# Mutating a minibinder against an ATP-cone domain protein

The target was an ATP-cone domain protein from Methanococcales: MDEVLAKVYITKSDGSREKFDFEIIKESLRNAGADEELVEEVIKRIENRIHDEITTQELKMMITTVLRRLNRDVAQKYIMNHS

The starting design was a 94-residue minibinder: MKYKIKQEIWRPNEKDNPKQLLFLDAELTIEEVKEKAKEGVKNFKKAKEFIKEIEEELEKAKENGGAFLLLGEENVDKDGEEYDLLAVIKVEKQ

A model of the two together, with the target as the first chain:
């Protein structure tokens, strides 16, 4: 799965594209207050849903949905950081 | 005092438009903002709880210069597939 995701791009709101990188997501989760156990659980739940041309908005809401089920306080900080 | 509201409603069970952006390009009073936010969540199963939370949290915007809420509820469609409805509400003092 990691090598498939290495070819994935995120489509940003201005139409530009950015290469997908799980490390960016992990850092965003840490910045929202997630401990490493929560970070790994979120990645585990989303990794099979990532597709090429996923938009920034789709990714944001996917992560927020998963986070809210696991830790509402972190989810609120996460979505505040990305609003 | 005037405010702007941006509200996003996520309904992943809706095939063609799973995300709805509800916002006004107008400056509103805090009471007008509260009414817009409450209207956005009136069809949720937990609407009564969300309306109360919206009133309480948006009242704080008078002192804080804004407010931010993440509201959500868990659902299951007729095929047994789980999905979540989310509302994200951002209010900013102008």
């Amino acid at each position: 799965m990691d090598e498939v995701l290495a070819k994935v791009y995120i489509t940003k709101s201005d139409g530009s594209r950015e290469k997908f990188d799980f490390e960016i997501i992990k850092e965003s989760l840490r910045n929202a207050g997630a401990d490493e156990e929560l970070v790994e659980e979120v990645i585990k739940r989303i990794e099979n849903r990532i597709h090429d041309e996923i938009t920034t908005q789709e990714l944001k809401m996917m992560i927020t949905t998963v986070l809210r089920r696991l830790n509402r306080d972190v989810a609120q900080k996460y979505i505040m950081n990305h609003s | 005092m005037k405010y702007k509201i941006k509200q996003e409603i996520w309904r992943p069970n809706e095939k063609d438009n799973p995300k709805q952006l509800l916002f006004l390009d107008a400056e509103l009073t805090i009471e007008e903002v509260k009414e817009k936010a409450k209207e956005g969540v009136k069809n949720f199963k937990k609407a009564k709880e969300f309306i109360k939370e919206i009133e309480e949290e948006l009242e704080k915007a008078k002192e804080n210069g804004g407010a931010f809420l993440l509201l959500g509820e868990e659902n299951v469609d007729k095929d047994g597939e789980e999905y979540d409805l989310l509302a994200v509400i951002k209010v900013e003092k102008q």

All structures and binding outcomes described here were computed predictions, not measurements.

## E53W and F68Y

The first variant combined E53W in the binder's second helix with F68Y in its third strand, and was predicted to diminish binding relative to the starting design. W53 gave up the glutamate's salt bridge to target R72 and found no lasting partner. Y68 kept the phenylalanine's packing against target I79, M80 and S83 and added hydrogen bonds, so the lost charge pair seemed the likelier cause. The starting design remained the incumbent.

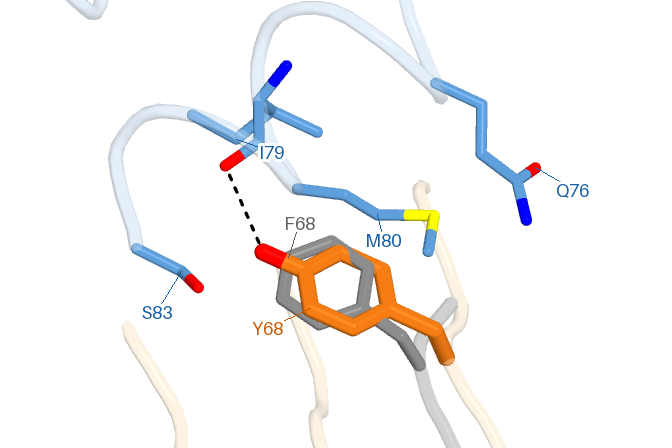
F68Y beside target Q76, I79, M80 and S83, with the old side chain gray, the new one orange and target residues blue. Only one of the repeated predictions is pictured each time, with dashes for its possible hydrogen bonds; a bond that most other predictions lack is treated as absent in the text.

## G72L

With G72L, in the third strand, the modelled interface deteriorated. The glycine had made a backbone hydrogen bond to target R68. Leucine instead lay against target T65, R68 and R69, the binder shifted, and the salt bridge from binder E82 to target R69 broke. New contacts formed elsewhere, but making room for a side chain apparently cost more than they returned.

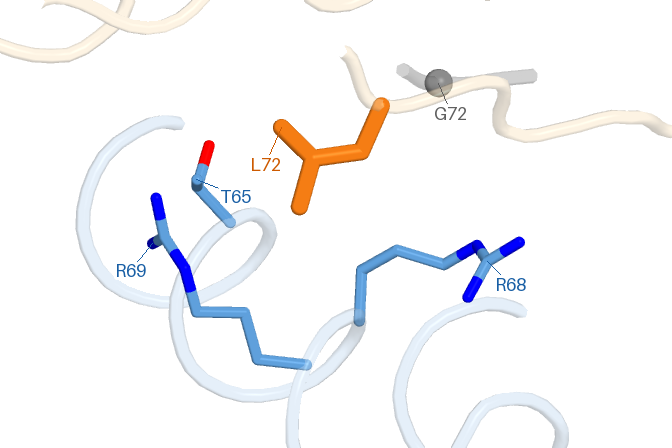
G72L with target T65, R68 and R69.

## F68Y and E74L

Pairing F68Y with E74L, also in the third strand, was predicted to diminish binding sharply. Binder E74 had rested against target R69, and leucine removed a negative charge beside an arginine-rich surface. The variant could not be placed reliably on the target, however, so there were no new contacts to explain the loss.

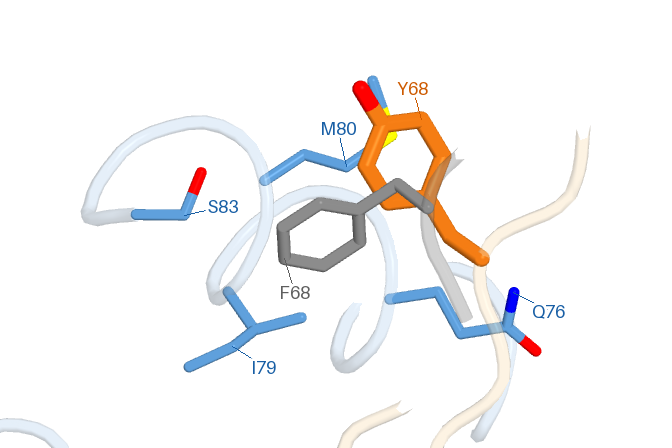
F68Y with target Q76, I79, M80 and S83.

## G72L and E74Y

When G72L returned alongside E74Y, the modelled interface deteriorated severely. L72 again pressed on target T65, R68 and R69, the binder moved, and its E82 lost the salt bridge. Y74 only grazed target R69, where the glutamate had packed. Since G72L alone had done less harm, the tyrosine probably added a penalty in this background.

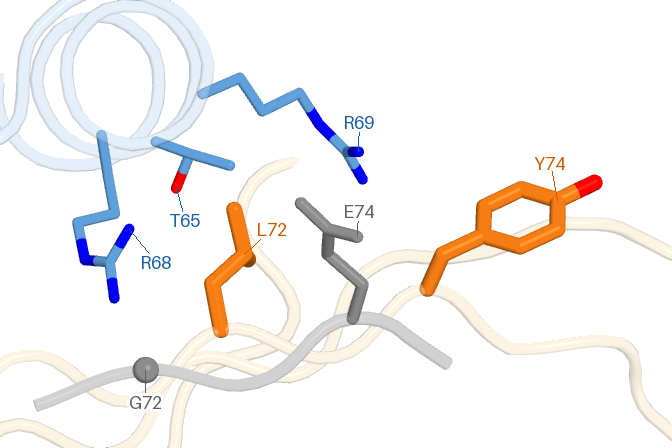
G72L and E74Y near target T65, R68 and R69.

## E8R and F68I

E8R, in the first strand, together with F68I was predicted to diminish binding greatly. Reversing the charge at binder position 8 removed a salt bridge to target K60 and left only a glancing contact with target Q57. Isoleucine still reached target M80 but no longer covered I79 or S83. Either loss could have mattered.

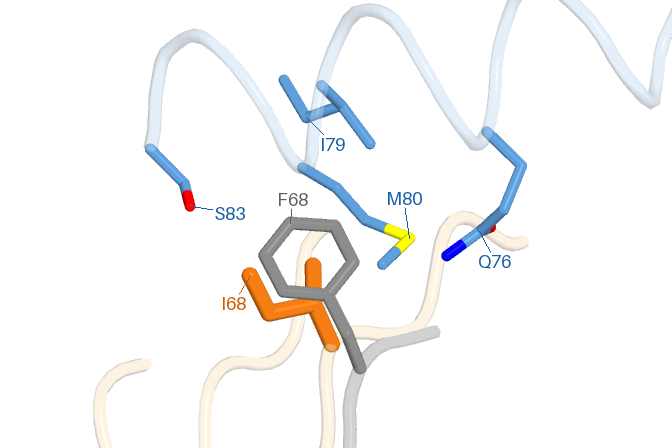
F68I beside target Q76, I79, M80 and S83.

## F68N and E74D

The modelled interface deteriorated with F68N and E74D. The small, polar N68 kept the backbone hydrogen bond to target Q76 and the contact with M80, but let go of I79 and S83. D74 gained salt bridges to target R68 and R72, which suggested that added charge pairing could not make up for the missing ring.

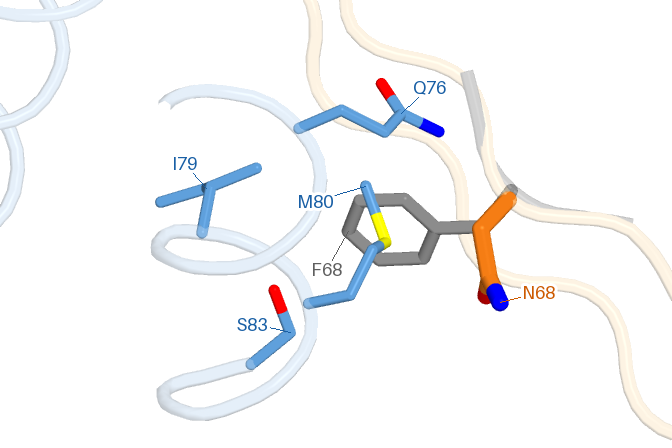
F68N with target Q76, I79, M80 and S83.

## P12T and N13A

P12T, at the end of the first strand, and N13A, in the following loop, were together predicted to boost binding. Neither original residue had held a steady contact with the target. Threonine, which offers both a hydroxyl and a methyl group, hydrogen-bonded to target T65 and packed against it, while A13 made a backbone hydrogen bond to target R49.

The neighbouring loop joined in: binder E14 and D16 made backbone hydrogen bonds to target R49, and E14 paired with target R45. Removing the proline may have let this segment settle against the target, although neither mutation was tested alone. This variant became the incumbent.

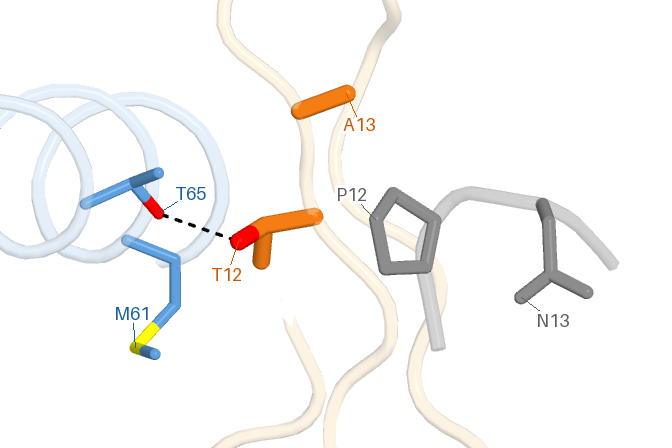
P12T and N13A with target M61 and T65.

## P18H and E82W

On the new incumbent, P18H in the loop and E82W in the fourth strand made the modelled interface deteriorate. The proline had nestled against target E58, M61 and M62, whereas histidine merely brushed M61. Tryptophan forfeited the salt bridge to target R69, and binder E14 and D16 lost their links to the target. The damage plausibly came from both sites.

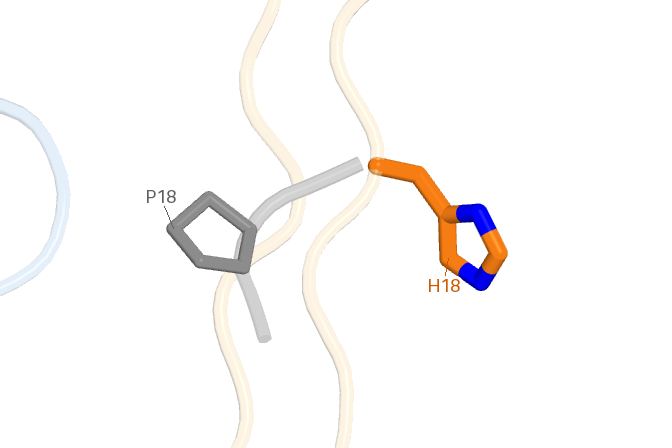
P18H, with the old binder laid onto the new pose.

## N17Y

The loop mutation N17Y left predicted binding essentially unchanged. Asparagine had scarcely reached target H51, while tyrosine packed against both H51 and M62. The contacts did not explain why the extra packing brought no benefit, and the mutation was not carried forward.

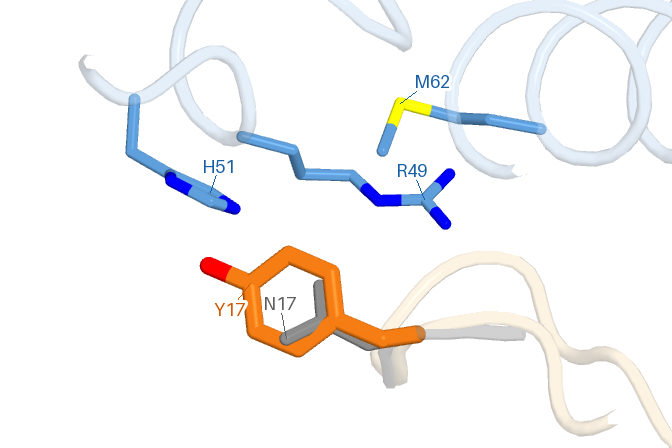
N17Y near target R49, H51 and M62.

## F68W and L69V

The adjacent third-strand mutations F68W and L69V were predicted to diminish binding substantially. Tryptophan touched target M80 and S83 but lost the packing on I79 and the backbone hydrogen bond to Q76, as though the larger ring could not sit in the same way. Binder position 69 had no steady target contact before or after, though valine could have acted through the fold.

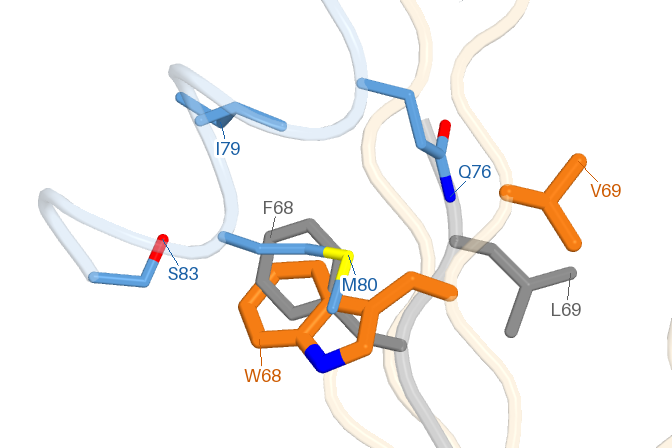
F68W and L69V with target Q76, I79, M80 and S83.

## F68D and E73F

With F68D and E73F, both in the third strand, the modelled interface deteriorated markedly. Aspartate retained none of the phenylalanine's contacts, consistent with the cost of placing a carboxylate against the hydrophobic target residues I79 and M80. Binder position 73 only skimmed target R68 with either side chain, making F68D the stronger suspect.

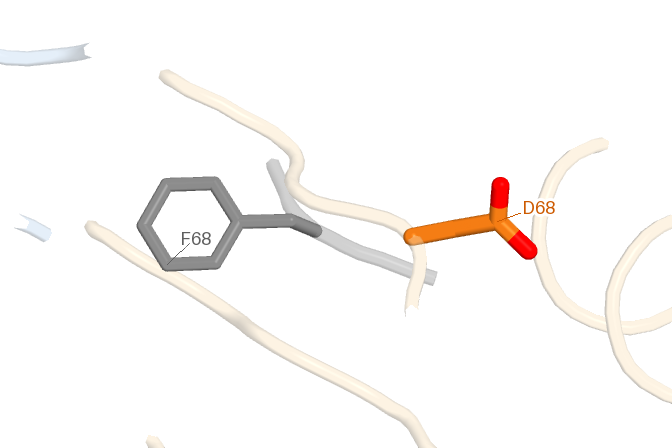
F68D, with the old binder superposed on the new pose.

## L86Y

L86Y, a single mutation in the fourth strand, was predicted to diminish binding steeply. Leucine had packed against target M61, and tyrosine extended that contact to T65 and R68. Meanwhile, binder L70 came away from target T64 and A75. The longer, more polar side chain seemed to have won its contacts at the expense of a better-fitting neighbour.

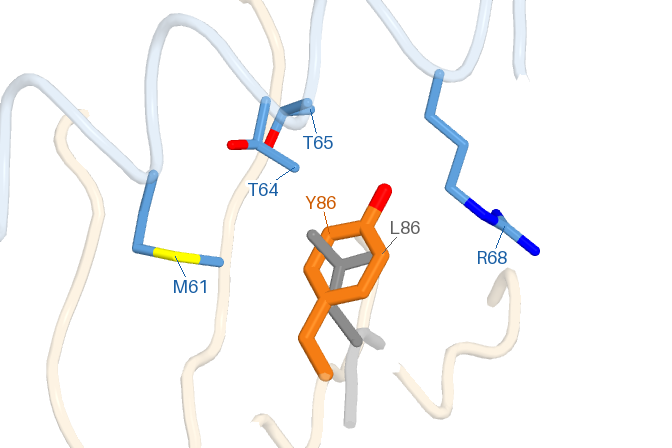
L86Y among target M61, T64, T65 and R68.

## E73D and D84N

The modelled interface held roughly steady under E73D and the fourth-strand mutation D84N. Shortening binder residue 73 removed a marginal contact with target R68. The neutral N84 surrendered a salt bridge to target R69, while binder L70 regained its packing on target R68. That bridge was apparently dispensable or compensated, and the incumbent stayed.

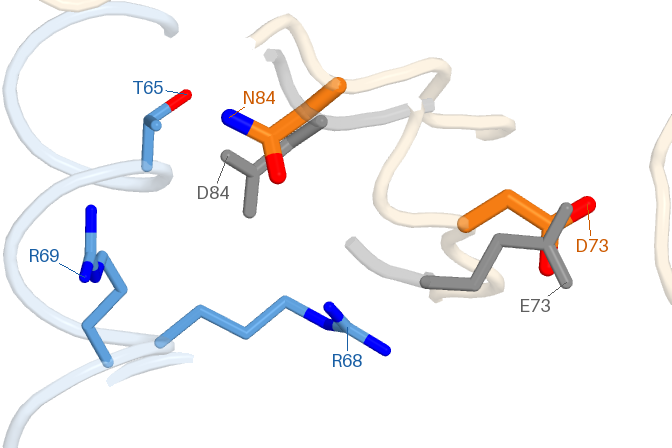
D84N and E73D with target T65, R68 and R69.

## G72E

G72E was predicted to diminish binding heavily. Glutamate formed a salt bridge with target R68 in place of the glycine's backbone hydrogen bond, but binder L70 lost its hold on target A75 and I79. Taken with G72L, this suggested that the position had little room for a side chain, even one of complementary charge.

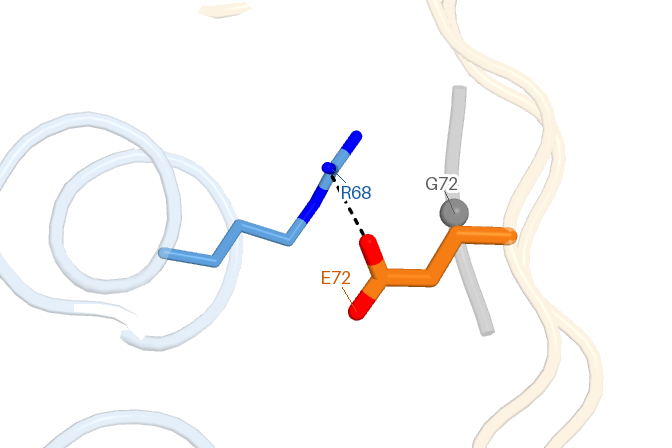
G72E beside target R68.

## E14P

With E14P in the loop, the modelled interface improved. Proline abandoned the salt bridge to target R45 and made only faint contact with R49, and the loop's backbone hydrogen bonds to that arginine disappeared. In exchange, binder N17 packed against target H51 and hydrogen-bonded to its backbone, and binder W10 gained contact with target E58.

Because proline restricts the backbone, it may have favored a loop shape that seated these other residues better. This variant became the incumbent, with P12T and N13A retained.

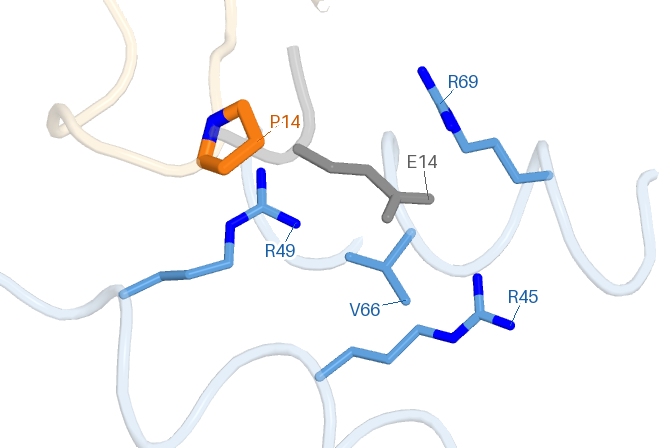
E14P with target R45, R49, V66 and R69.

## L70N and G72W

Introducing L70N and G72W into the third strand was predicted to diminish binding drastically. In the incumbent, L70 had lain among target T64, R68, A75 and I79, with G72 hydrogen-bonded to R68. No dependable binding arrangement emerged for the variant. A polar amide on a largely hydrophobic patch and a bulky ring in place of glycine were both plausible causes.

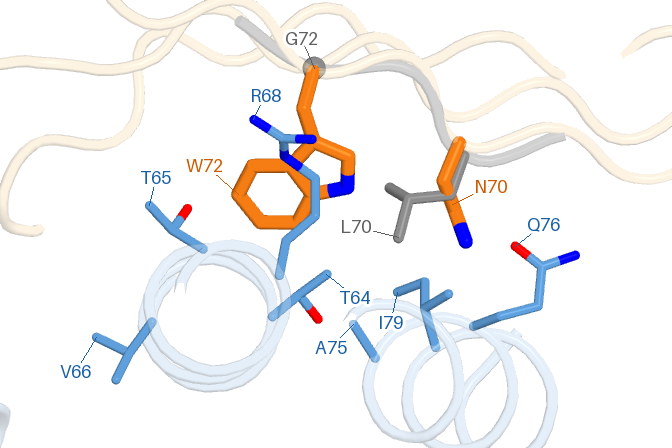
L70N and G72W, with the variant laid onto the earlier design's pose, near target T64, T65, R68, A75 and I79.

## F68M and E82I

The modelled interface deteriorated when F68M was combined with E82I. Methionine, flexible and hydrophobic, preserved the phenylalanine's contacts with target Q76, I79, M80 and S83. Isoleucine could not replace the salt bridge to target R69, and binder N17 lost its hydrogen bond to target H51. These polar losses offered the simplest explanation, though methionine may also have packed less well than a ring.

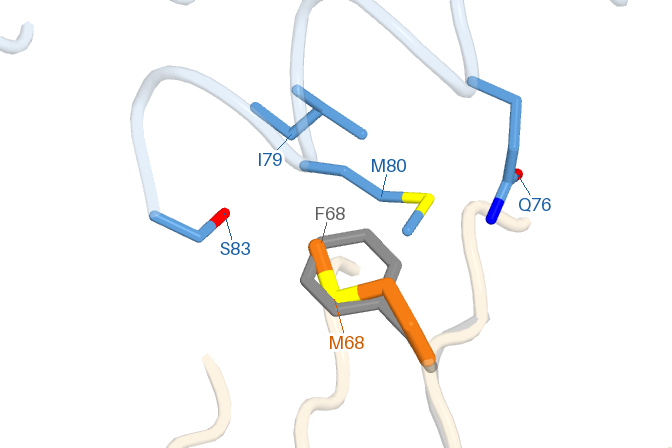
F68M with target Q76, I79, M80 and S83.

## P12T, N13A and E14P together

The best design overall carried P12T, N13A and E14P. Its interface was modelled with confidence, and the mutations together were predicted to boost binding greatly over the start.

Its sequence was: MKYKIKQEIWRTAPKDNPKQLLFLDAELTIEEVKEKAKEGVKNFKKAKEFIKEIEEELEKAKENGGAFLLLGEENVDKDGEEYDLLAVIKVEKQ

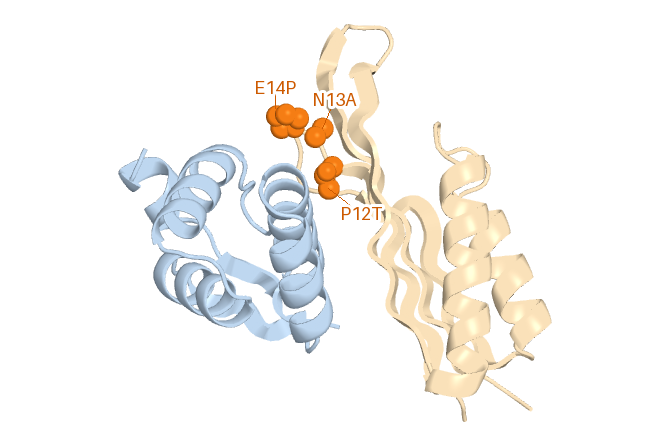
The whole final complex, with the target pale blue, the binder pale orange and the side chains that differ from the start as orange spheres.

## What this target wants from a binder

The predictions favored a hydrophobic sheet face laid across the target's helices. Binder W10 covered target Q57, E58 and M61; L86 met M61, T64 and T65; L70 sat among T64, R68, A75 and I79; and V88 touched I79. Phenylalanine at binder position 68 covered target I79, M80 and S83. Every variant that replaced it fared worse, although each carried a second mutation.

Beside that face, the predictions favored glycine at binder position 72, with acidic residues at 74 and 82 facing the target's R68 and R69. The evidence for those acids also came from paired mutations, and the charge at binder position 84 appeared less important. The gains came in and after the first strand, from a small hydrogen-bonding threonine at 12 together with alanine at 13, and then proline at 14. In that setting, binder N17 reached target H51 and I54, while P18 lay against target E58, M61 and M62.

The models argued against adding a side chain at binder position 72 or putting tyrosine at 86 and, less directly, against small polar residues at 68 or 70. An added contact was no guarantee of better predicted binding, particularly when it disturbed the packing of binder L70.